Q: The target is an integrase DNA-binding domain-containing protein from Psychrobacter.

Target sequence: MEARKPISSDRSISSHKVDDKEYLVSVKNHPMLYLMVRPNGTKSWVYRYLSPTHLKNKRISLGVYPNVSFARACEIWRDYEELLSRN

Starting minibinder: NERERERERERERRDERRIRFFYDRIREELGIEDEEDLEYLDNVADLFFALVVARNRARRRGDRERARAARRLIRQLLVFLLLFIRRVRRRRQQ

Backbone model:
């Protein structure tokens, strides 16, 4: 799988074009935060975490871009990181 | 101390049982059988429990910032749950 350039700003999102298969793009300086780009053109924010109660990798959608902006996704990410990234 | 940690774990186990009971009631009431919907509901229940634990621990430590962050995320998750319930009900009413 080829690496894709991490998202660093709202403007950089447009550089990630639709592909035959859905893919995840990381966000610069935001571990576990991704933008999922689907073949139908939908872009959604995804946060991955290790469930502290089941020790299992899970993920949750933070909403659809651009309804949830880059800045808003990063704010939500900060709350999740504060609560889930350690321990 | 060790006794206090054990009491906290007991409270958390009780909270997990209550949360799971609540989510099981939702599943049963809505007649959810779709595999994707079942997975979504399970993930929401797990995350809800994790956030409640985080909030309660932050409150005991006097960490108001972390407690507020947990509350914000719990509210967001509840909104997502309500939207999910509404979506499932619409499918049943067709």

A: All the structures and binding changes that follow are computed, and none is confirmed by measurement.

Q: What's I32V/F80V likely to do to binding?

A: Likely enhance it, so this variant becomes the current lead. Binder position 32, in a loop, makes no lasting target contact with either side chain. In helix 3, Phe80 grazes the target's Ser61 and Leu62, while Val80 grazes only Ser61. These contacts don't explain the gain, and neither swap can be credited alone.

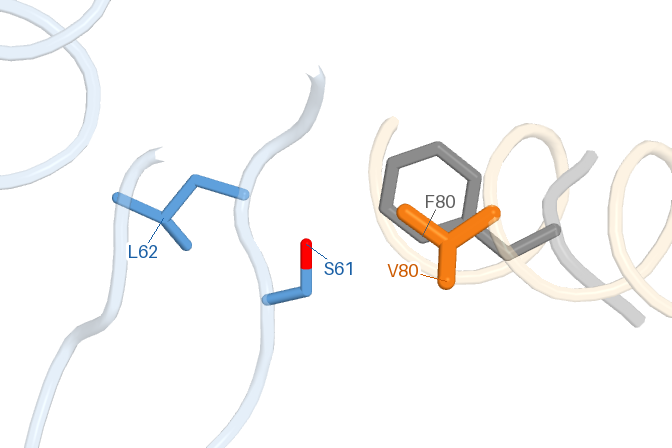
F80V beside target Ser61 and Leu62, with the old side chain gray, the new one orange and target residues blue. In every panel, a dashed line is a polar contact in that particular model; the text counts only contacts that most of the models share.

Q: Does L73I leave binding intact?

A: No, it is predicted to impair binding. Leu73, in binder helix 3, rests against the target's Asp79, Tyr80 and Leu83. With isoleucine, the binder has no reliable modelled placement. The two side chains are the same size, so shape probably matters here.

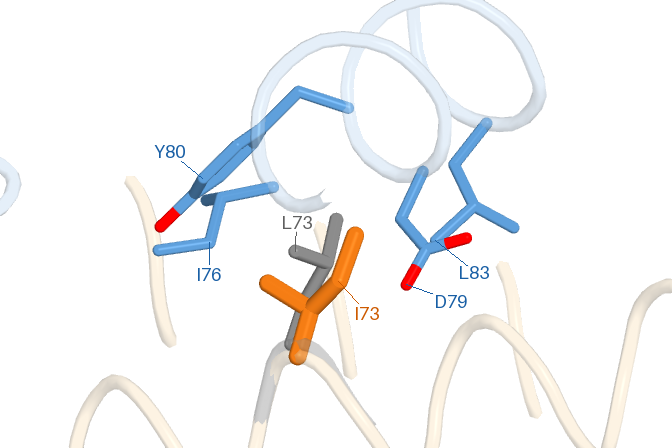
L73I with target Ile76, Asp79, Tyr80 and Leu83.

Q: Does R92K reduce the binder's affinity for the target?

A: No, predicted affinity seems steady, and the current lead keeps Arg92. Near the end of helix 3, neither positively charged side chain makes a consistent target contact.

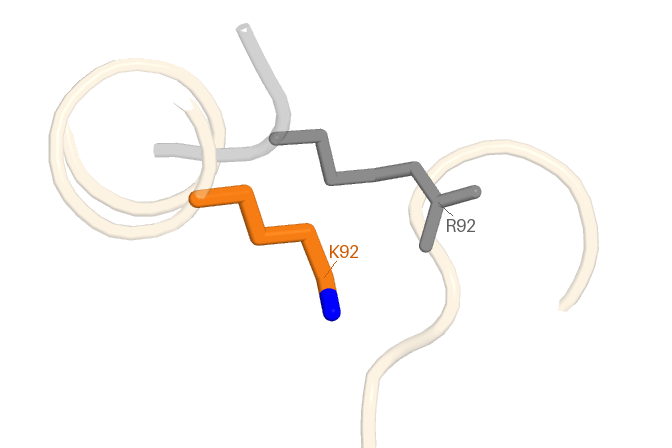
R92K, with no target residue near enough to draw.

Q: Up, down or flat: how does L73M affect binding?

A: Sharply down, in the prediction. Binder Leu73's fit against target Asp79, Tyr80 and Leu83 gives way to an uncertain binding arrangement. Methionine is also hydrophobic, but its longer, more flexible chain may fill the space poorly.

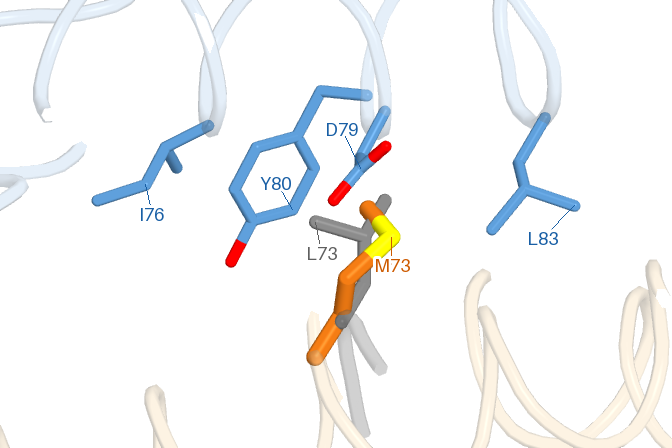
L73M among target Ile76, Asp79, Tyr80 and Leu83.

Q: What's L73F likely to do to binding?

A: Likely diminish it greatly. Again the binder cannot be placed with confidence, perhaps because a rigid ring doesn't fit where leucine meets target Asp79, Tyr80 and Leu83. Hydrophobicity alone seems insufficient here, and Leu73 stays.

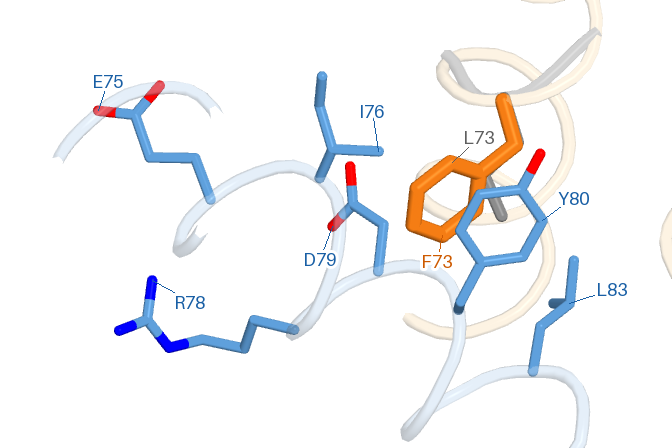
L73F laid onto the earlier design's pose, with nearby target residues including Ile76, Asp79, Tyr80 and Leu83.

Q: Does A69L leave binding intact?

A: Yes, and it improves predicted binding, so it joins the current lead. In binder helix 3, Ala69 touches only the target's Asp79, whereas Leu69 also reaches Glu82 and Leu83. The larger side chain plausibly buries more of that target helix, where even acidic residues offer nonpolar carbons. Binder Asp46 loses its contact with target His54 along the way.

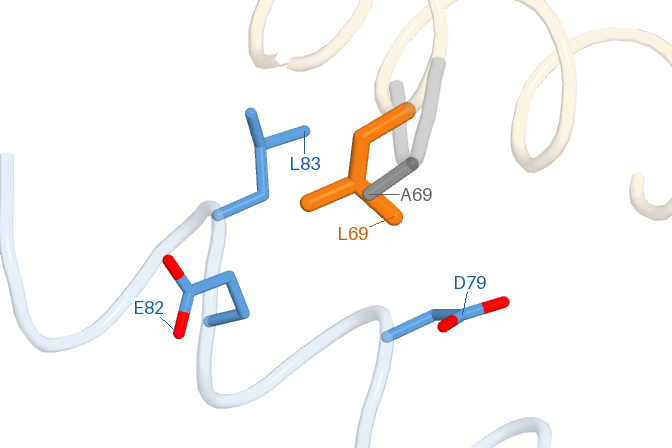
A69L with target Asp79, Glu82 and Leu83.

Q: Does R72M reduce affinity?

A: Yes, computed affinity decreases, and the swap is dropped. The binder's Arg72, in helix 3, forms a salt bridge with target Asp79. Neutral methionine only brushes that residue, which suggests that the charge pairing is useful.

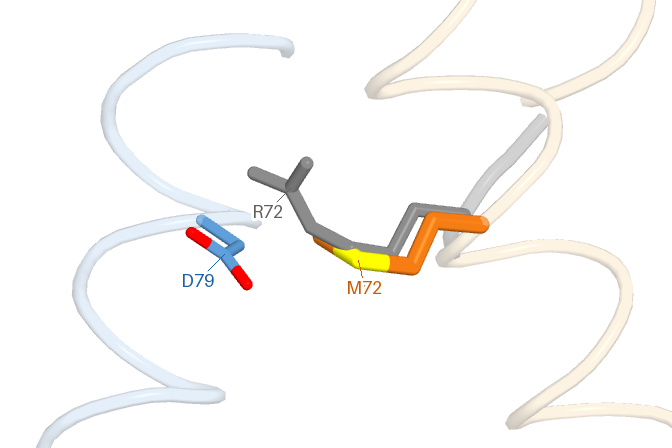
R72M beside target Asp79.

Q: Up, down or flat: how does A50I affect binding?

A: Up, as modelled, making this the current lead. In binder helix 2, Ala50 lies against target Pro52. Ile50 keeps that contact and adds target Tyr49, so it probably covers these neighbouring rings better. Binder Asp46 also regains its contact with target His54.

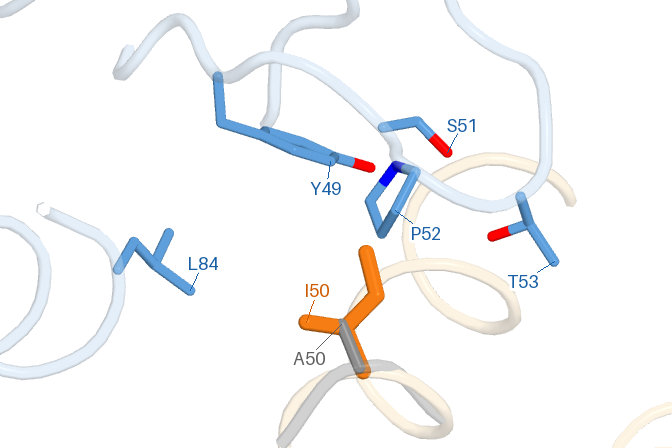
A50I with target Tyr49, Ser51, Pro52, Thr53 and Leu84.

Q: What's N43W/R66Q likely to do to binding?

A: Likely diminish it severely, so neither swap is kept. Binder Asn43, in helix 2, lies against target Lys58 and hydrogen-bonds to the backbone of target Arg59, while its own backbone bonds to target Tyr49. Binder Arg66, in helix 3, leans on target Leu83 and hydrogen-bonds to its backbone. The variant has no dependable bound structure. Tryptophan may crowd a polar site, or glutamine may fall short, but their effects can't be separated.

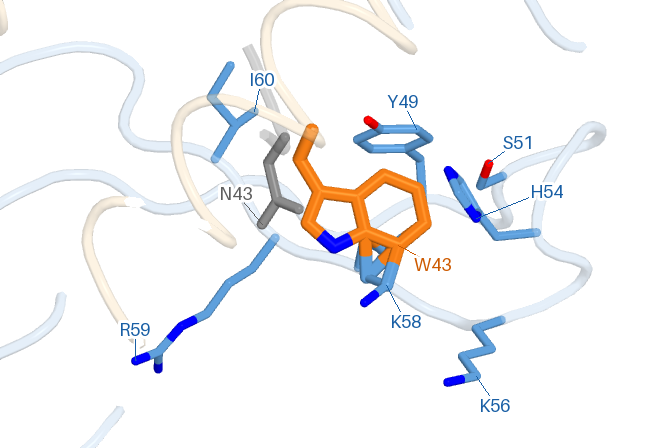
N43W with nearby target residues including Tyr49, Lys58, Arg59 and Ile60.

Q: Does V44I leave binding intact?

A: Yes, predicted binding is essentially untouched. Either side chain at this helix 2 position meets target Ile60, and the extra carbon finds no new partner. The current lead keeps Val44.

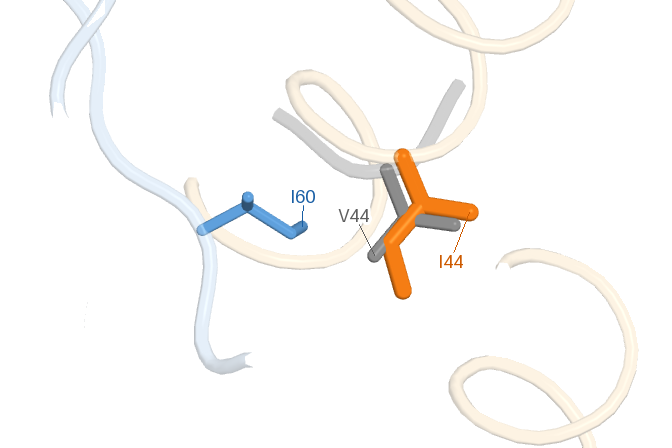
V44I beside target Ile60.

Q: Does L69A reduce affinity?

A: Yes, affinity is expected to fall. Going back to alanine gives up target Glu82 and Leu83, leaving only Asp79. This supports the idea that reach matters here, and binder Leu69 stays.

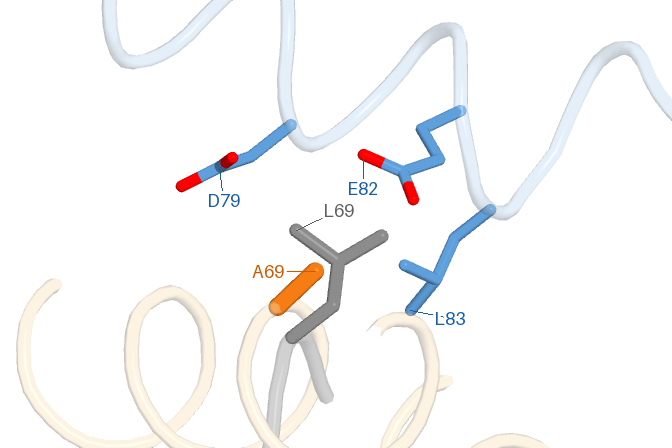
L69A with target Asp79, Glu82 and Leu83.

Q: Up, down or flat: how does E36Q/L51F affect binding?

A: Down, by prediction, so both helix 2 swaps are discarded. Gln36 loses the salt bridge that binder Glu36 makes with target Arg38. Binder Leu51 touches target Tyr80, and Phe51 adds Leu83 and Leu84. Meanwhile, target Tyr49 loses its contact with binder Ile50 and its hydrogen bond to the backbone of binder Asn43. The lost charge, a disturbance from the bulky ring, or both could be responsible.

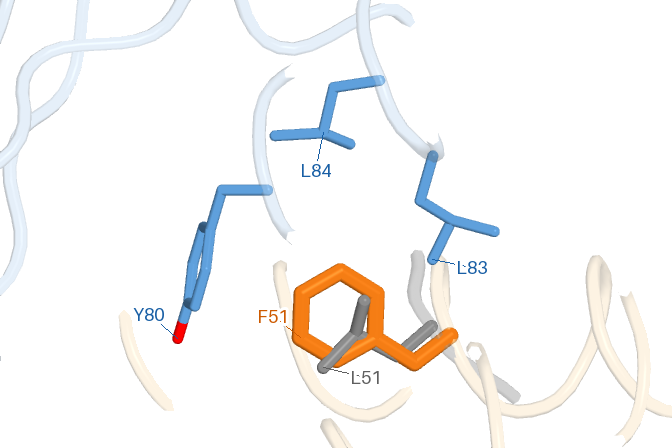
L51F with target Tyr80, Leu83 and Leu84.

Q: What's L47V likely to do to binding?

A: Likely enhance it, and the current lead takes it on. In binder helix 2, Val47 meets the same target residues as Leu47: Tyr49, Ile60 and Tyr80. Binder Leu77 now reaches target Ile60, although binder Leu51 leaves target Tyr80 and binder Asn43 loses its backbone bond to target Tyr49. The shorter side chain may let the helices settle differently against the target.

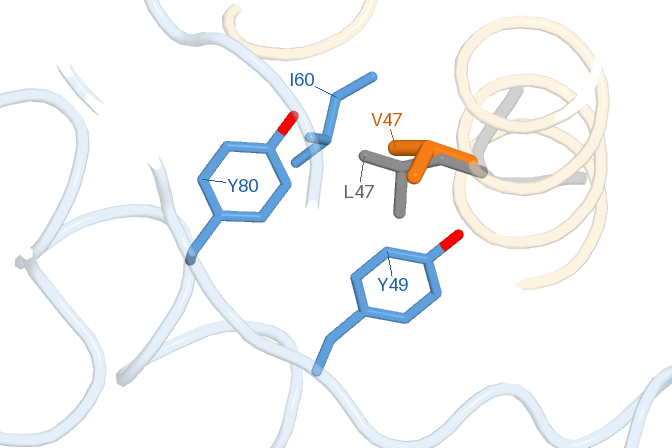
L47V among target Tyr49, Ile60 and Tyr80.

Q: Does D42P leave binding intact?

A: No, it impairs modelled binding, so binder Asp42 stays. Proline removes the salt bridge to target Lys58, and binder Asp46 stops resting against that lysine too. Lacking a backbone amide hydrogen, proline may also unsettle helix 2.

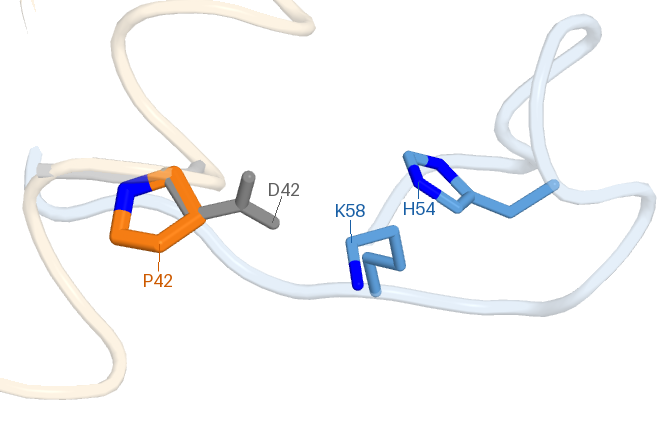
D42P near target His54 and Lys58.

Q: Does I50K reduce affinity?

A: Yes, predicted affinity drops steeply, and the binder keeps Ile50. Isoleucine covers target Tyr49 and Pro52, whereas lysine only skims Tyr49. Binder Val44 and Leu77 both lose target Ile60, and binder Asp46 loses target His54 while gaining a salt bridge to Lys58. A charge seems poorly suited to this nonpolar patch.

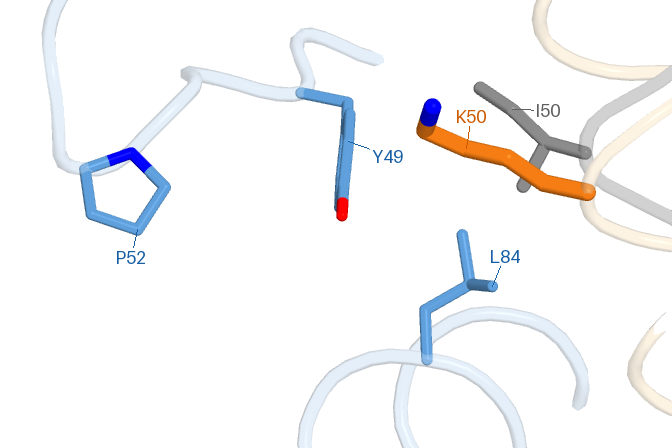
I50K with target Tyr49, Pro52 and Leu84.

Q: Up, down or flat: how does R72Y affect binding?

A: Far down, as computed, so the current lead stands. Binder Tyr72 trades the salt bridge with target Asp79 for a hydrogen bond to the target's own Arg72. Binder Gln76 also loses its contact with target Ile76 and its bond to the backbone of target Leu62. As with methionine, the missing charge probably hurts, and these further losses may explain the larger drop.

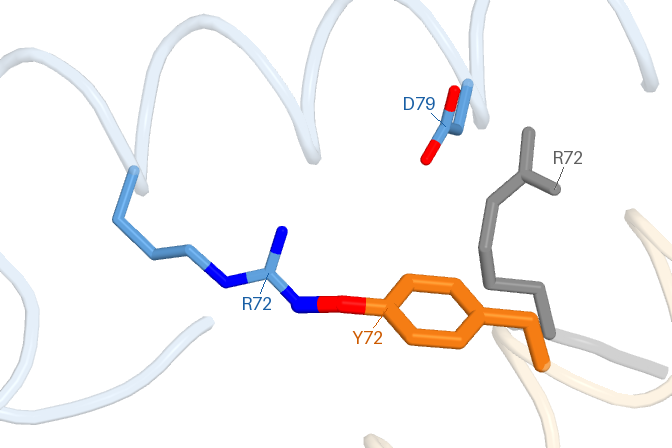
Binder swap R72Y with the target's Arg72 and Asp79.

Q: Which design comes out best overall?

A: The one carrying I32V/L47V/A50I/A69L/F80V, which is predicted to bind far better than the starting design.

Final sequence: NERERERERERERRDERRIRFFYDRIREELGVEDEEDLEYLDNVADVFFILVVARNRARRRGDRERARLARRLIRQLLVVLLLFIRRVRRRRQQ

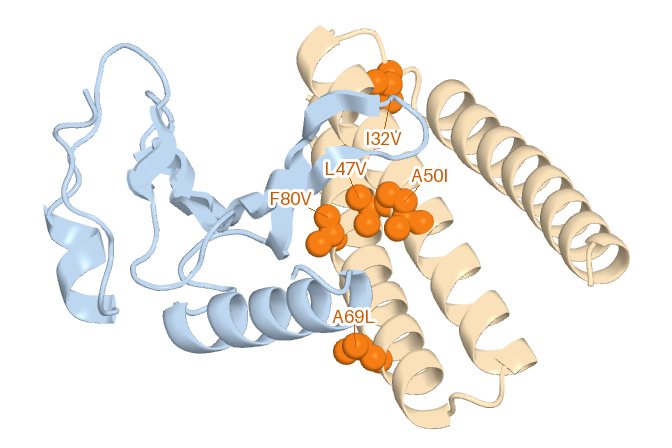
The whole final complex, with the target pale blue, the binder pale orange and side chains that differ from the start as orange spheres.

Q: What does this target want from a binder?

A: The predictions favor closely fitted aliphatic side chains on two binder helices. On helix 2, that means a compact Val47 against target Tyr49, Ile60 and Tyr80, and Ile50 over target Tyr49 and Pro52. On helix 3, it means Leu69 and Leu73 along the target helix from Asp79 to Leu83. Size has to suit each site: growing from alanine helps at 50 and 69, shrinking helps at 47, and leucine beats every alternative tried at 73.

Around this core, they favor complementary charges, with binder Arg72 facing target Asp79 and binder Asp42 facing target Lys58. The polar contacts of binder Glu36, Asn43 and Arg66 also look worth keeping, though that evidence comes only from paired swaps, as does the case for Val32 and Val80.

They disfavor lysine at binder position 50, proline at 42 and loss of the positive charge at 72, and they caution against treating hydrophobic side chains as interchangeable, above all at 73.